The target was a thioesterase superfamily protein from Actinomycetes.

Target sequence: MSDPTSAPPDDARLHERIATSFERQGLMAHLGARLTHVSPGRVHLELTARPELSQQHGHVHGGAIATLADTAGGYAALTLLPDDREVLTTGFTIDFLAPAGRRLEAVASVLKHGRTLTVCRIDVLAHGDDSTRLIAAAQQTLISTTAPGSDAAQH

Starting minibinder: GFEDFDEEAYEKLMEKSMSKIMKLFDKHDDGEIDDEEYFELAEEIRREFREEVARVLEEAAAQ

Structure prediction before any mutation:
Amino acid sequence: MSDPTSAPPDDARLHERIATSFERQGLMAHLGARLTHVSPGRVHLELTARPELSQQHGHVHGGAIATLADTAGGYAALTLLPDDREVLTTGFTIDFLAPAGRRLEAVASVLKHGRTLTVCRIDVLAHGDDSTRLIAAAQQTLISTTAPGSDAAQH
Amino acid sequence: GFEDFDEEAYEKLMEKSMSKIMKLFDKHDDGEIDDEEYFELAEEIRREFREEVARVLEEAAAQ
């Protein structure tokens, strides 16, 4: 935990909450994904292509792209919830629009946040030397859990 | 090729789909429809979107 007094308390706490959770994700670590932005309703993740992530023609595998997008959207939703809440994805759709480049960024934004549902849009961008290109886009619906689990009477 | 897909057409389709989802969201959030009805209607909207996107991508692949 870095110095919490060097940034606005709410922003520093939000980033720390999301980063702590992100760092526990074994899959994100295996992908080499990096958390690059956190603010209310918005999360960015970056991924640099490497041979271990390739599909049979040398491009980043669509599964890696989808996982990056899903995770970014989940955390974007989580930024709007109290610390004792979690999110569950109930729907996720992704369109693969163009071949991935070497530097990928998932940009997740919450579009609506209500009593129980959150809806996100996620764009996956490829950053080149001279260009930025939309290579995938996703829609995600999440619910918040308000309880630790089923509360059947236990002795 | 795939690099030449009509991004403007795709964005219009995405905006149309998300607009419908956001209107449906508001009905759910104000209690007009329950969870089951929301998810059924949202899936219909998304199915229509997927069909429209497929046409955009098929045009790019045919070139």

All structures here were predicted, and every verdict on binding came from scoring those models rather than from measurement.

The first variant, Tyr10Ile/Glu11Asn/Phe25Ile/Asp29Leu, came out far behind the starting design in the prediction. All four replacements lay in the binder's first helix. Tyr10 had hydrogen-bonded to the target's Asp95, Glu11 and Asp29 had formed salt bridges with its Arg121 and Arg115, and Phe25 had covered its Lys112 to Gly114, Leu117 and Val119. Losing so much polar anchoring probably hurt, but the complex could not be modelled reliably.

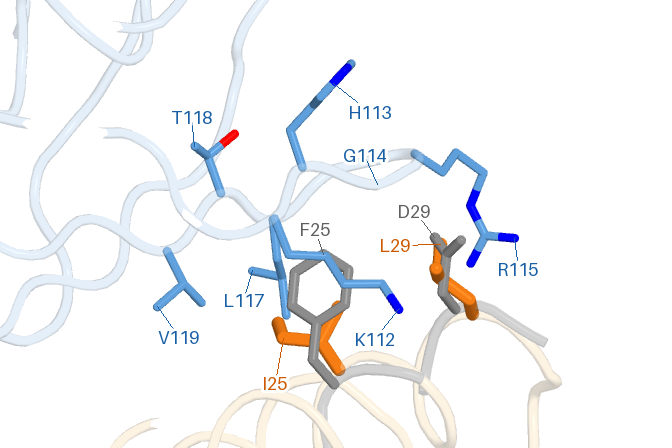
Phe25Ile and Asp29Leu near the target's Lys112, Arg115 and Leu117, with old side chains gray, new ones orange and target residues blue. In every panel, a dashed line is a polar contact in that particular model; the text goes by what most predictions agree on, which may be fewer bonds.

Met14Ile/Arg46Glu/Val53Leu was strongly disfavored by the calculation. The binder's Met14 had rested against the target's Gln139, whereas the shorter, branched isoleucine only grazed Arg121. In the second helix, Glu46 touched the target's Thr93 but lacked arginine's hydrogen bond to Thr141. Leu53 sat closer against the target's Asp95, evidently without making up the difference.

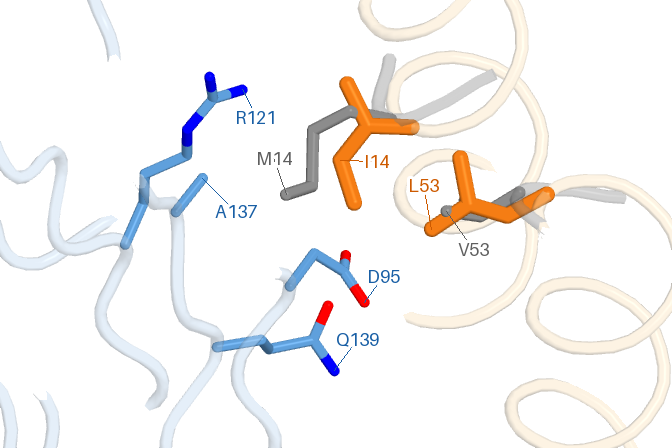
Met14Ile and Val53Leu with the target's Asp95, Arg121 and Gln139.

Glu3Lys/Phe5Tyr/Met14His came out behind in the prediction. In the binder's opening loop, Lys3 lost an already faint contact, while Tyr5 stayed on the target's Leu97 and added a hydrogen bond to the Leu134 backbone. His14 lay against the target's Arg121 and Gln139. The binder's Phe39 slipped off the target's Leu117, but the contacts offered no clear explanation for the decline.

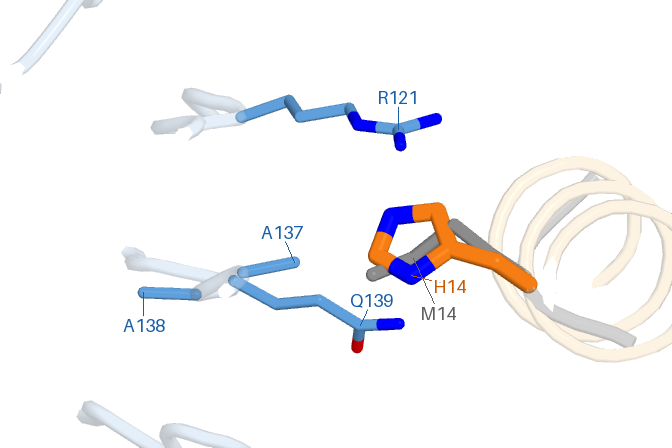
Met14His beside the target's Arg121, Ala137 and Gln139.

The calculation heavily disfavored Tyr10Val/Phe25Gln/Arg46Asn/Arg50Ser, and no dependable binding position emerged. Valine could not reproduce the hydrogen bond from the binder's Tyr10 to the target's Asp95, and asparagine was probably too short to reach the target's Thr141. The Phe25 ring and Arg50's light touch on the target's Thr93 went too, so blame could not be assigned.

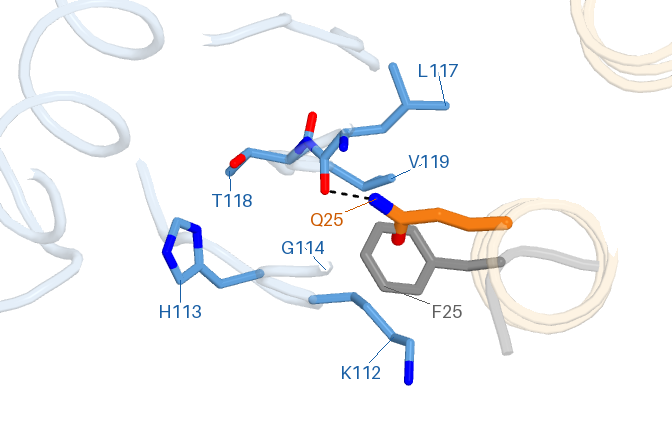
Phe25Gln among the target's Lys112, Leu117 and Val119.

Phe2Tyr/Phe39Ser/Arg46Lys finished about level with the starting design in the prediction, and was not kept. Tyr2 only brushed the target's Pro99, where phenylalanine had sat firmly. Ser39 gave up the target's Thr90 and Leu117, and Lys46 skimmed Thr141 without a hydrogen bond. These contacts therefore seemed dispensable, at least with a long, positive side chain remaining at binder position 46.

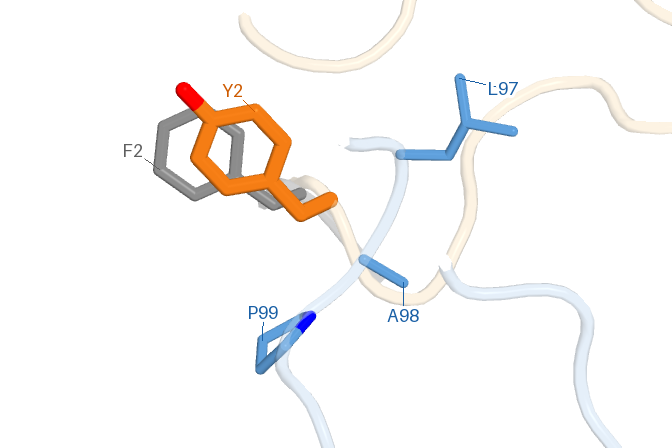
Phe2Tyr next to the target's Leu97, Ala98 and Pro99.

With Phe5Trp/Asp29Tyr/Arg50Asn, the design fell far behind in the prediction. Trp5 kept the target's Leu97 and added a hydrogen bond to its backbone, and Asn50 remained peripheral. Tyr29, however, merely leaned on the target's Gly114, where aspartate had held Arg115 through a salt bridge and backbone hydrogen bonds. That loss was the likeliest cause.

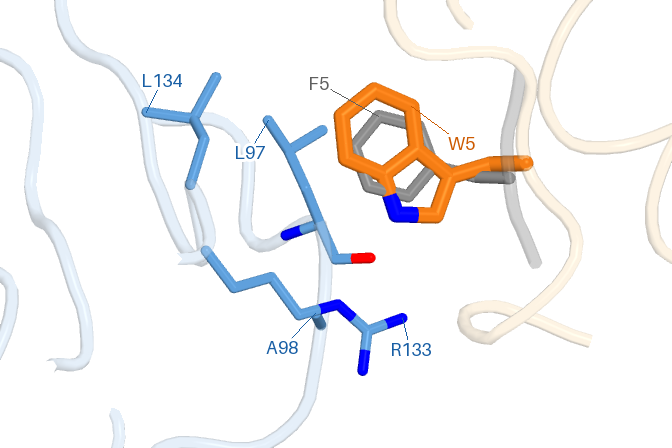
Phe5Trp with the target's Leu97, Ala98 and Leu134.

Phe2Trp/Phe25Asn/Tyr38Phe/Phe49His was favored by the calculation and became the best design so far. The broader Trp2 covered the target's Ala98 as well as Pro99. Asn25 covered less than phenylalanine, but stayed on the target's Lys112 and Val119 and hydrogen-bonded to the Leu117 backbone. Phe38 added the target's Thr141 to its Leu117 contact, and His49 hydrogen-bonded to Asp95, which phenylalanine had hardly reached. The binder's Ser17 also gained a hydrogen bond to the target's Gln139. Polar groups seemed to suit these exposed strands, though no replacement could be credited alone.

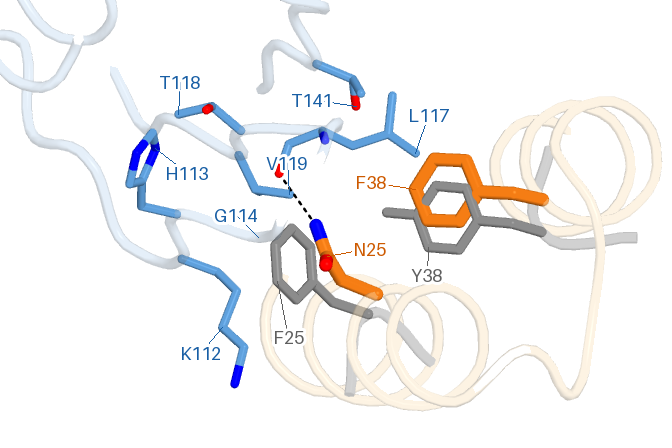
Phe25Asn and Tyr38Phe around the target's Lys112, Leu117, Val119 and Thr141.

Phe39Arg/Arg46Asn/Val53Leu/Leu57Ile, all in the second helix, trailed the new best design by a wide predicted margin. Arg46 had been lying across the target's Thr93 and hydrogen-bonding to Gln139 and Thr141, and asparagine kept only glancing contact. Arg39 left the target's Thr90 and Leu117, Ile57 left Leu97, and Leu53 stayed on Asp95. Since serine had been tolerated at binder position 39, shortening Arg46 was a stronger suspect than losing the ring.

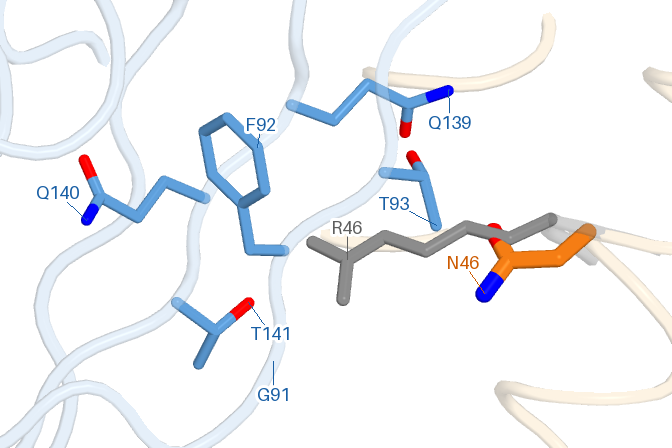
Arg46Asn facing the target's Thr93, Gln139 and Thr141.

Glu11Lys/Ile21Gly/Asp26Glu/Arg50His was sharply disfavored by the calculation, which could not place the binder with confidence. Lys11 put a positive charge where glutamate had paired with the target's Arg121. Gly21 removed the side chain resting on the target's Val119 and may have loosened the helix. The other replacements looked milder: Glu26 kept the charge that had attracted the target's Lys112, and Arg50 had been marginal.

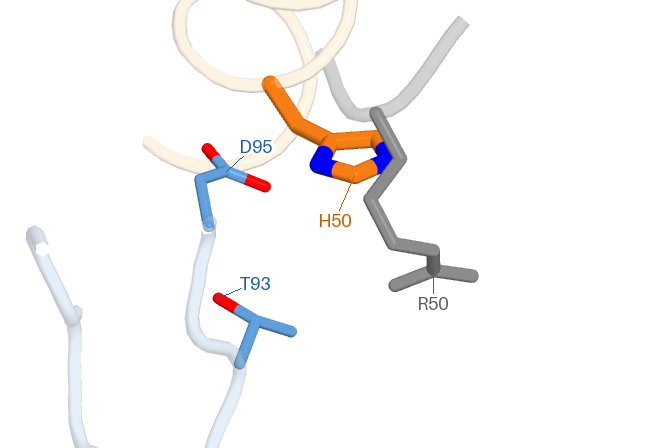
Arg50His near the target's Thr93 and Asp95.

Glu3Asn/Phe5Leu/Arg46Gly/Arg50Phe also landed far behind in the prediction. Asn3 still brushed the target's Arg133 and Leu5 still met Leu97, but neither Gly46 nor Phe50 held any steady contact. The binder's Phe38 and Phe39 also lost the target's Thr141 and Leu117, respectively. Removing both arginines and introducing a flexible glycine plausibly unseated the second helix.

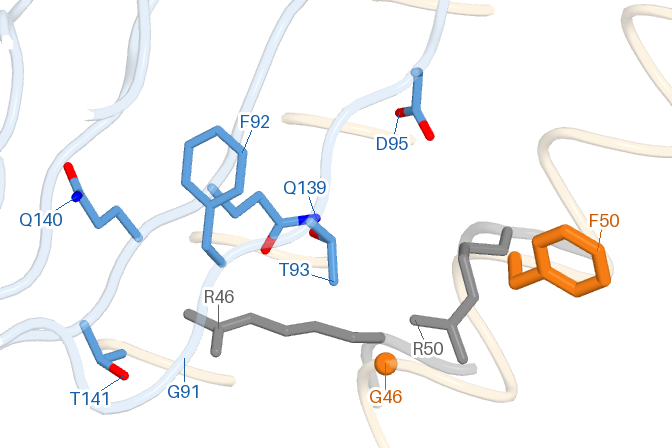
Arg46Gly and Arg50Phe opposite the target's Thr93, Asp95, Gln139 and Thr141.

For Glu3Gln/Met14Trp/His28Gln/Gly31Glu, the prediction put the design far behind. Trp14 kept the target's Arg121 and Gln139 but lost Ala137, perhaps because a rigid ring fitted less well than methionine. Gln28 stayed on the target's Leu117 and added hydrogen bonds to Thr116 and the Arg115 backbone, while Gln3 and Glu31 remained at the fringe. Meanwhile the binder's Asn25 lost its hold on the target's Val119 and the Leu117 backbone, suggesting a shifted first helix.

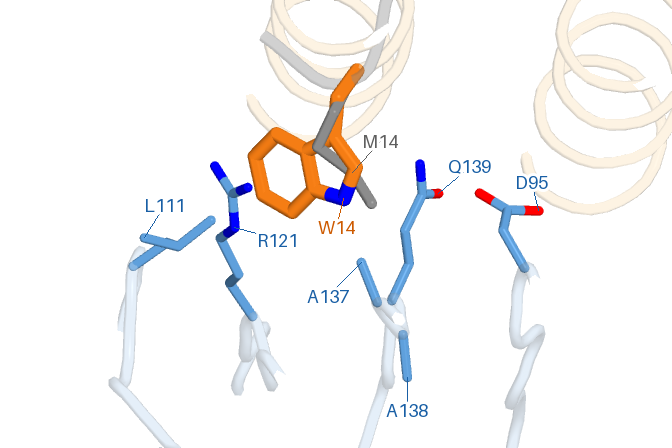
Met14Trp among the target's Arg121, Ala137 and Gln139.

The calculation disfavored His28Phe/Arg50Gln/Glu52Gln. Phe28 lay against the target's Thr116 and Leu117, Gln50 settled on Thr93, and position 52 stayed clear of the target. The binder's Asn25 again lost its hydrogen bond to the target's Leu117 backbone, so replacing histidine may have disturbed the neighboring polar contacts.

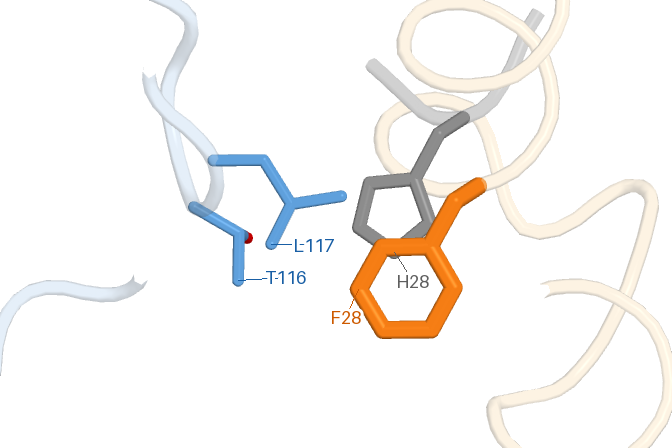
His28Phe beside the target's Thr116 and Leu117.

Met18Leu/Ile21Thr/Met22Ile came out ahead in the prediction and was carried forward as the best design so far. In the middle of the first helix, Leu18 kept the target's Leu111 and Gln139 and added Arg121. Thr21 still met the target's Val119, and Ile22 kept Lys112 while releasing Leu111. Elsewhere, the binder's Asp29 gained a salt bridge to the target's Lys112, and His49 took over from Arg46 in hydrogen-bonding to Gln139. The more compact side chains may together have seated the helix better against the sheet.

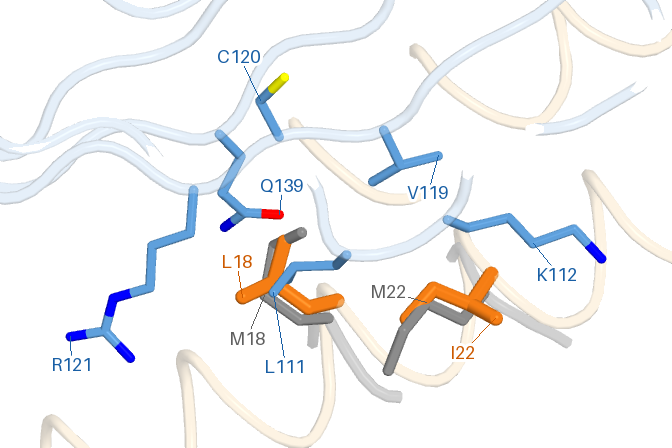
Met18Leu and Met22Ile with the target's Leu111, Lys112, Arg121 and Gln139.

Against that design, Glu3Gln/Phe5Ile/Glu11Leu/Phe38His was strongly disfavored by the calculation. Leu11 could not form the salt bridge to the target's Arg121, and although the binder's Glu15 supplied one instead, this did not rescue the variant. His38 only grazed the target's Leu117, where phenylalanine had covered both it and Thr141. Either loss could have mattered. Ile5 still met the target's Leu97, and Gln3 made no steady contact.

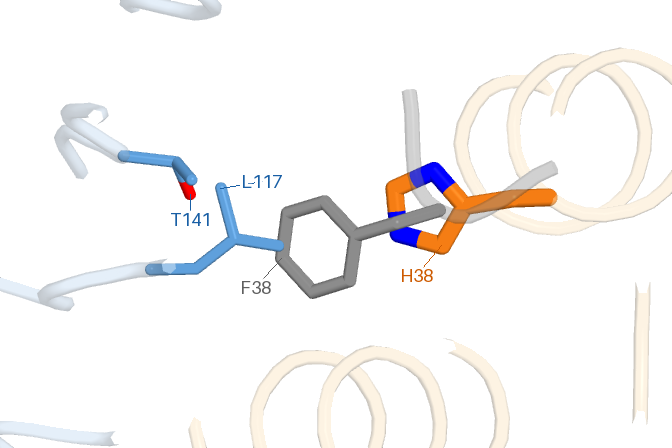
Phe38His next to the target's Leu117 and Thr141.

Glu7Met/Arg50Met/Val56Leu ended far behind in the prediction. Met7 and Met50 gained contact with the target's Leu134 and Thr93, respectively, and Leu56 stayed away from the interface. The binder's Ser17 lost its hydrogen bond to the target's Gln139, and Asp29 its salt bridge to Lys112. These indirect changes did not clearly account for so large a drop.

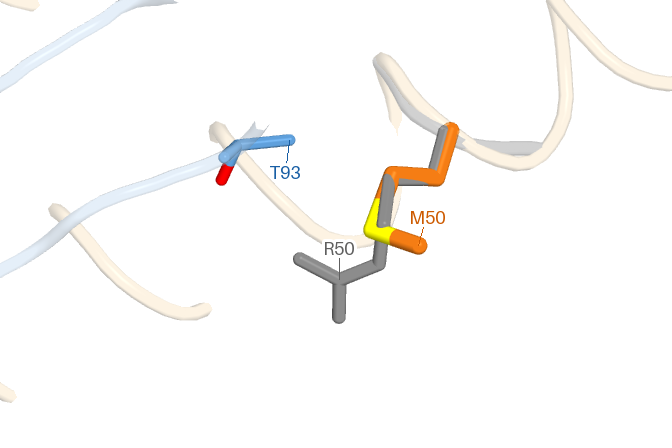
Arg50Met beside the target's Thr93.

The calculation found little to choose between Phe5Leu/Asn25Leu/Phe39Leu/His49Tyr and the best design so far, which stayed in place. Leu5 and Leu39 kept the target's Leu97 and Thr90, respectively. Leu25 gave up the backbone hydrogen bond but lay against the target's Lys112, Leu117 and Thr118. Tyr49 still hydrogen-bonded to the target's Asp95, though not Gln139, and the binder's Arg50 gained a salt bridge to Asp95. Gains and losses may have cancelled.

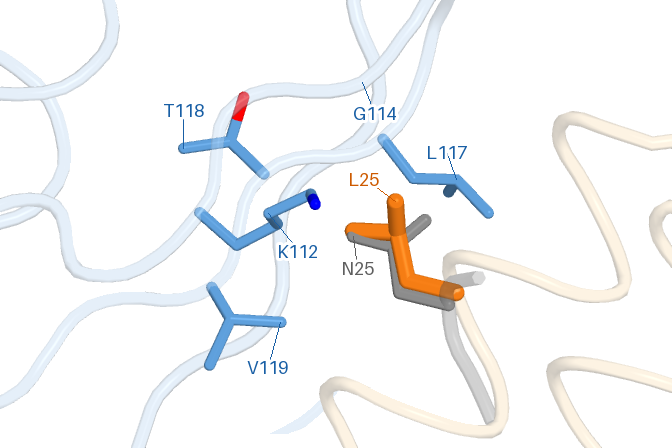
Asn25Leu among the target's Lys112, Leu117, Thr118 and Val119.

Glu11Trp/His28Asn/Asp29Asn dropped far behind in the prediction, with no trustworthy model of the complex. It removed the binder's acids facing the target's Arg121 and Lys112, along with the histidine resting on Leu117. Asparagine is close to aspartate in size, so the result hinted that charge mattered, although the bulky Trp11 could also have been responsible.

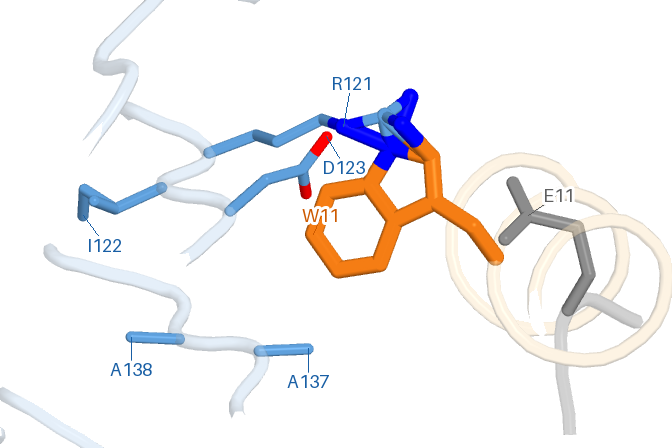
Glu11Trp near the target's Arg121, Asp123 and Ala137.

The overall best combined Phe2Trp/Phe25Asn/Tyr38Phe/Phe49His with Met18Leu/Ile21Thr/Met22Ile. It came out far ahead of the starting design in the prediction, with a confidently modelled interface.

Final sequence: GWEDFDEEAYEKLMEKSLSKTIKLNDKHDDGEIDDEEFFELAEEIRREHREEVARVLEEAAAQ

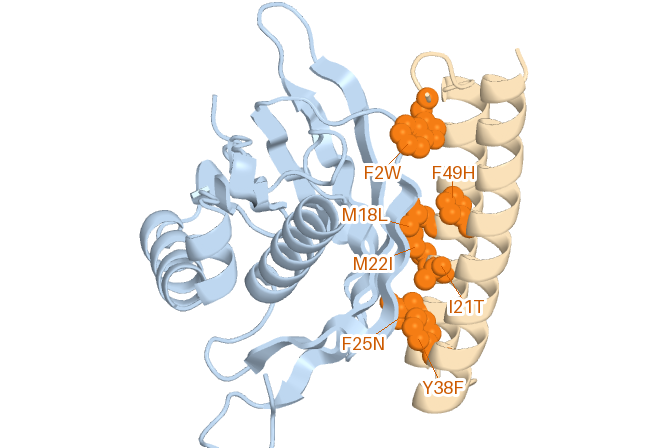
The final complex, with the target pale blue, the binder pale orange and side chains that differ from the start as orange spheres.

Taken together, the predictions favored a binder whose first helix lay across the target's sheet with polar anchors at both ends. At one end, Tyr10 bonded to the target's Asp95 and Glu11 paired with Arg121. At the other, Asp26 and Asp29 paired with the target's Lys112, while His28 and Asp29 held the Arg115 backbone. Between them, the calculation preferred flexible methionine at binder position 14 and compact side chains at 18, 21 and 22, over the target's Leu111, Lys112, Val119 and Gln139. Position 25 accepted asparagine or leucine.

In the second helix, the predictions favored Phe38 against the target's Leu117, a long, positive side chain at 46, and histidine or tyrosine at 49 to bond with Asp95. Trp2 and a hydrophobic residue at 5 covered the target's Leu97 to Pro99, while binder position 39 looked more forgiving.

The changes to avoid, according to the calculation, were removing the acids at binder positions 11 and 29, shortening Arg46, and replacing Tyr10, Met14 or His28. Every variant that replaced Arg50 also fell behind, despite its slight contact with the target. Because replacements always came in groups, these preferences remained inferences from recurring patterns.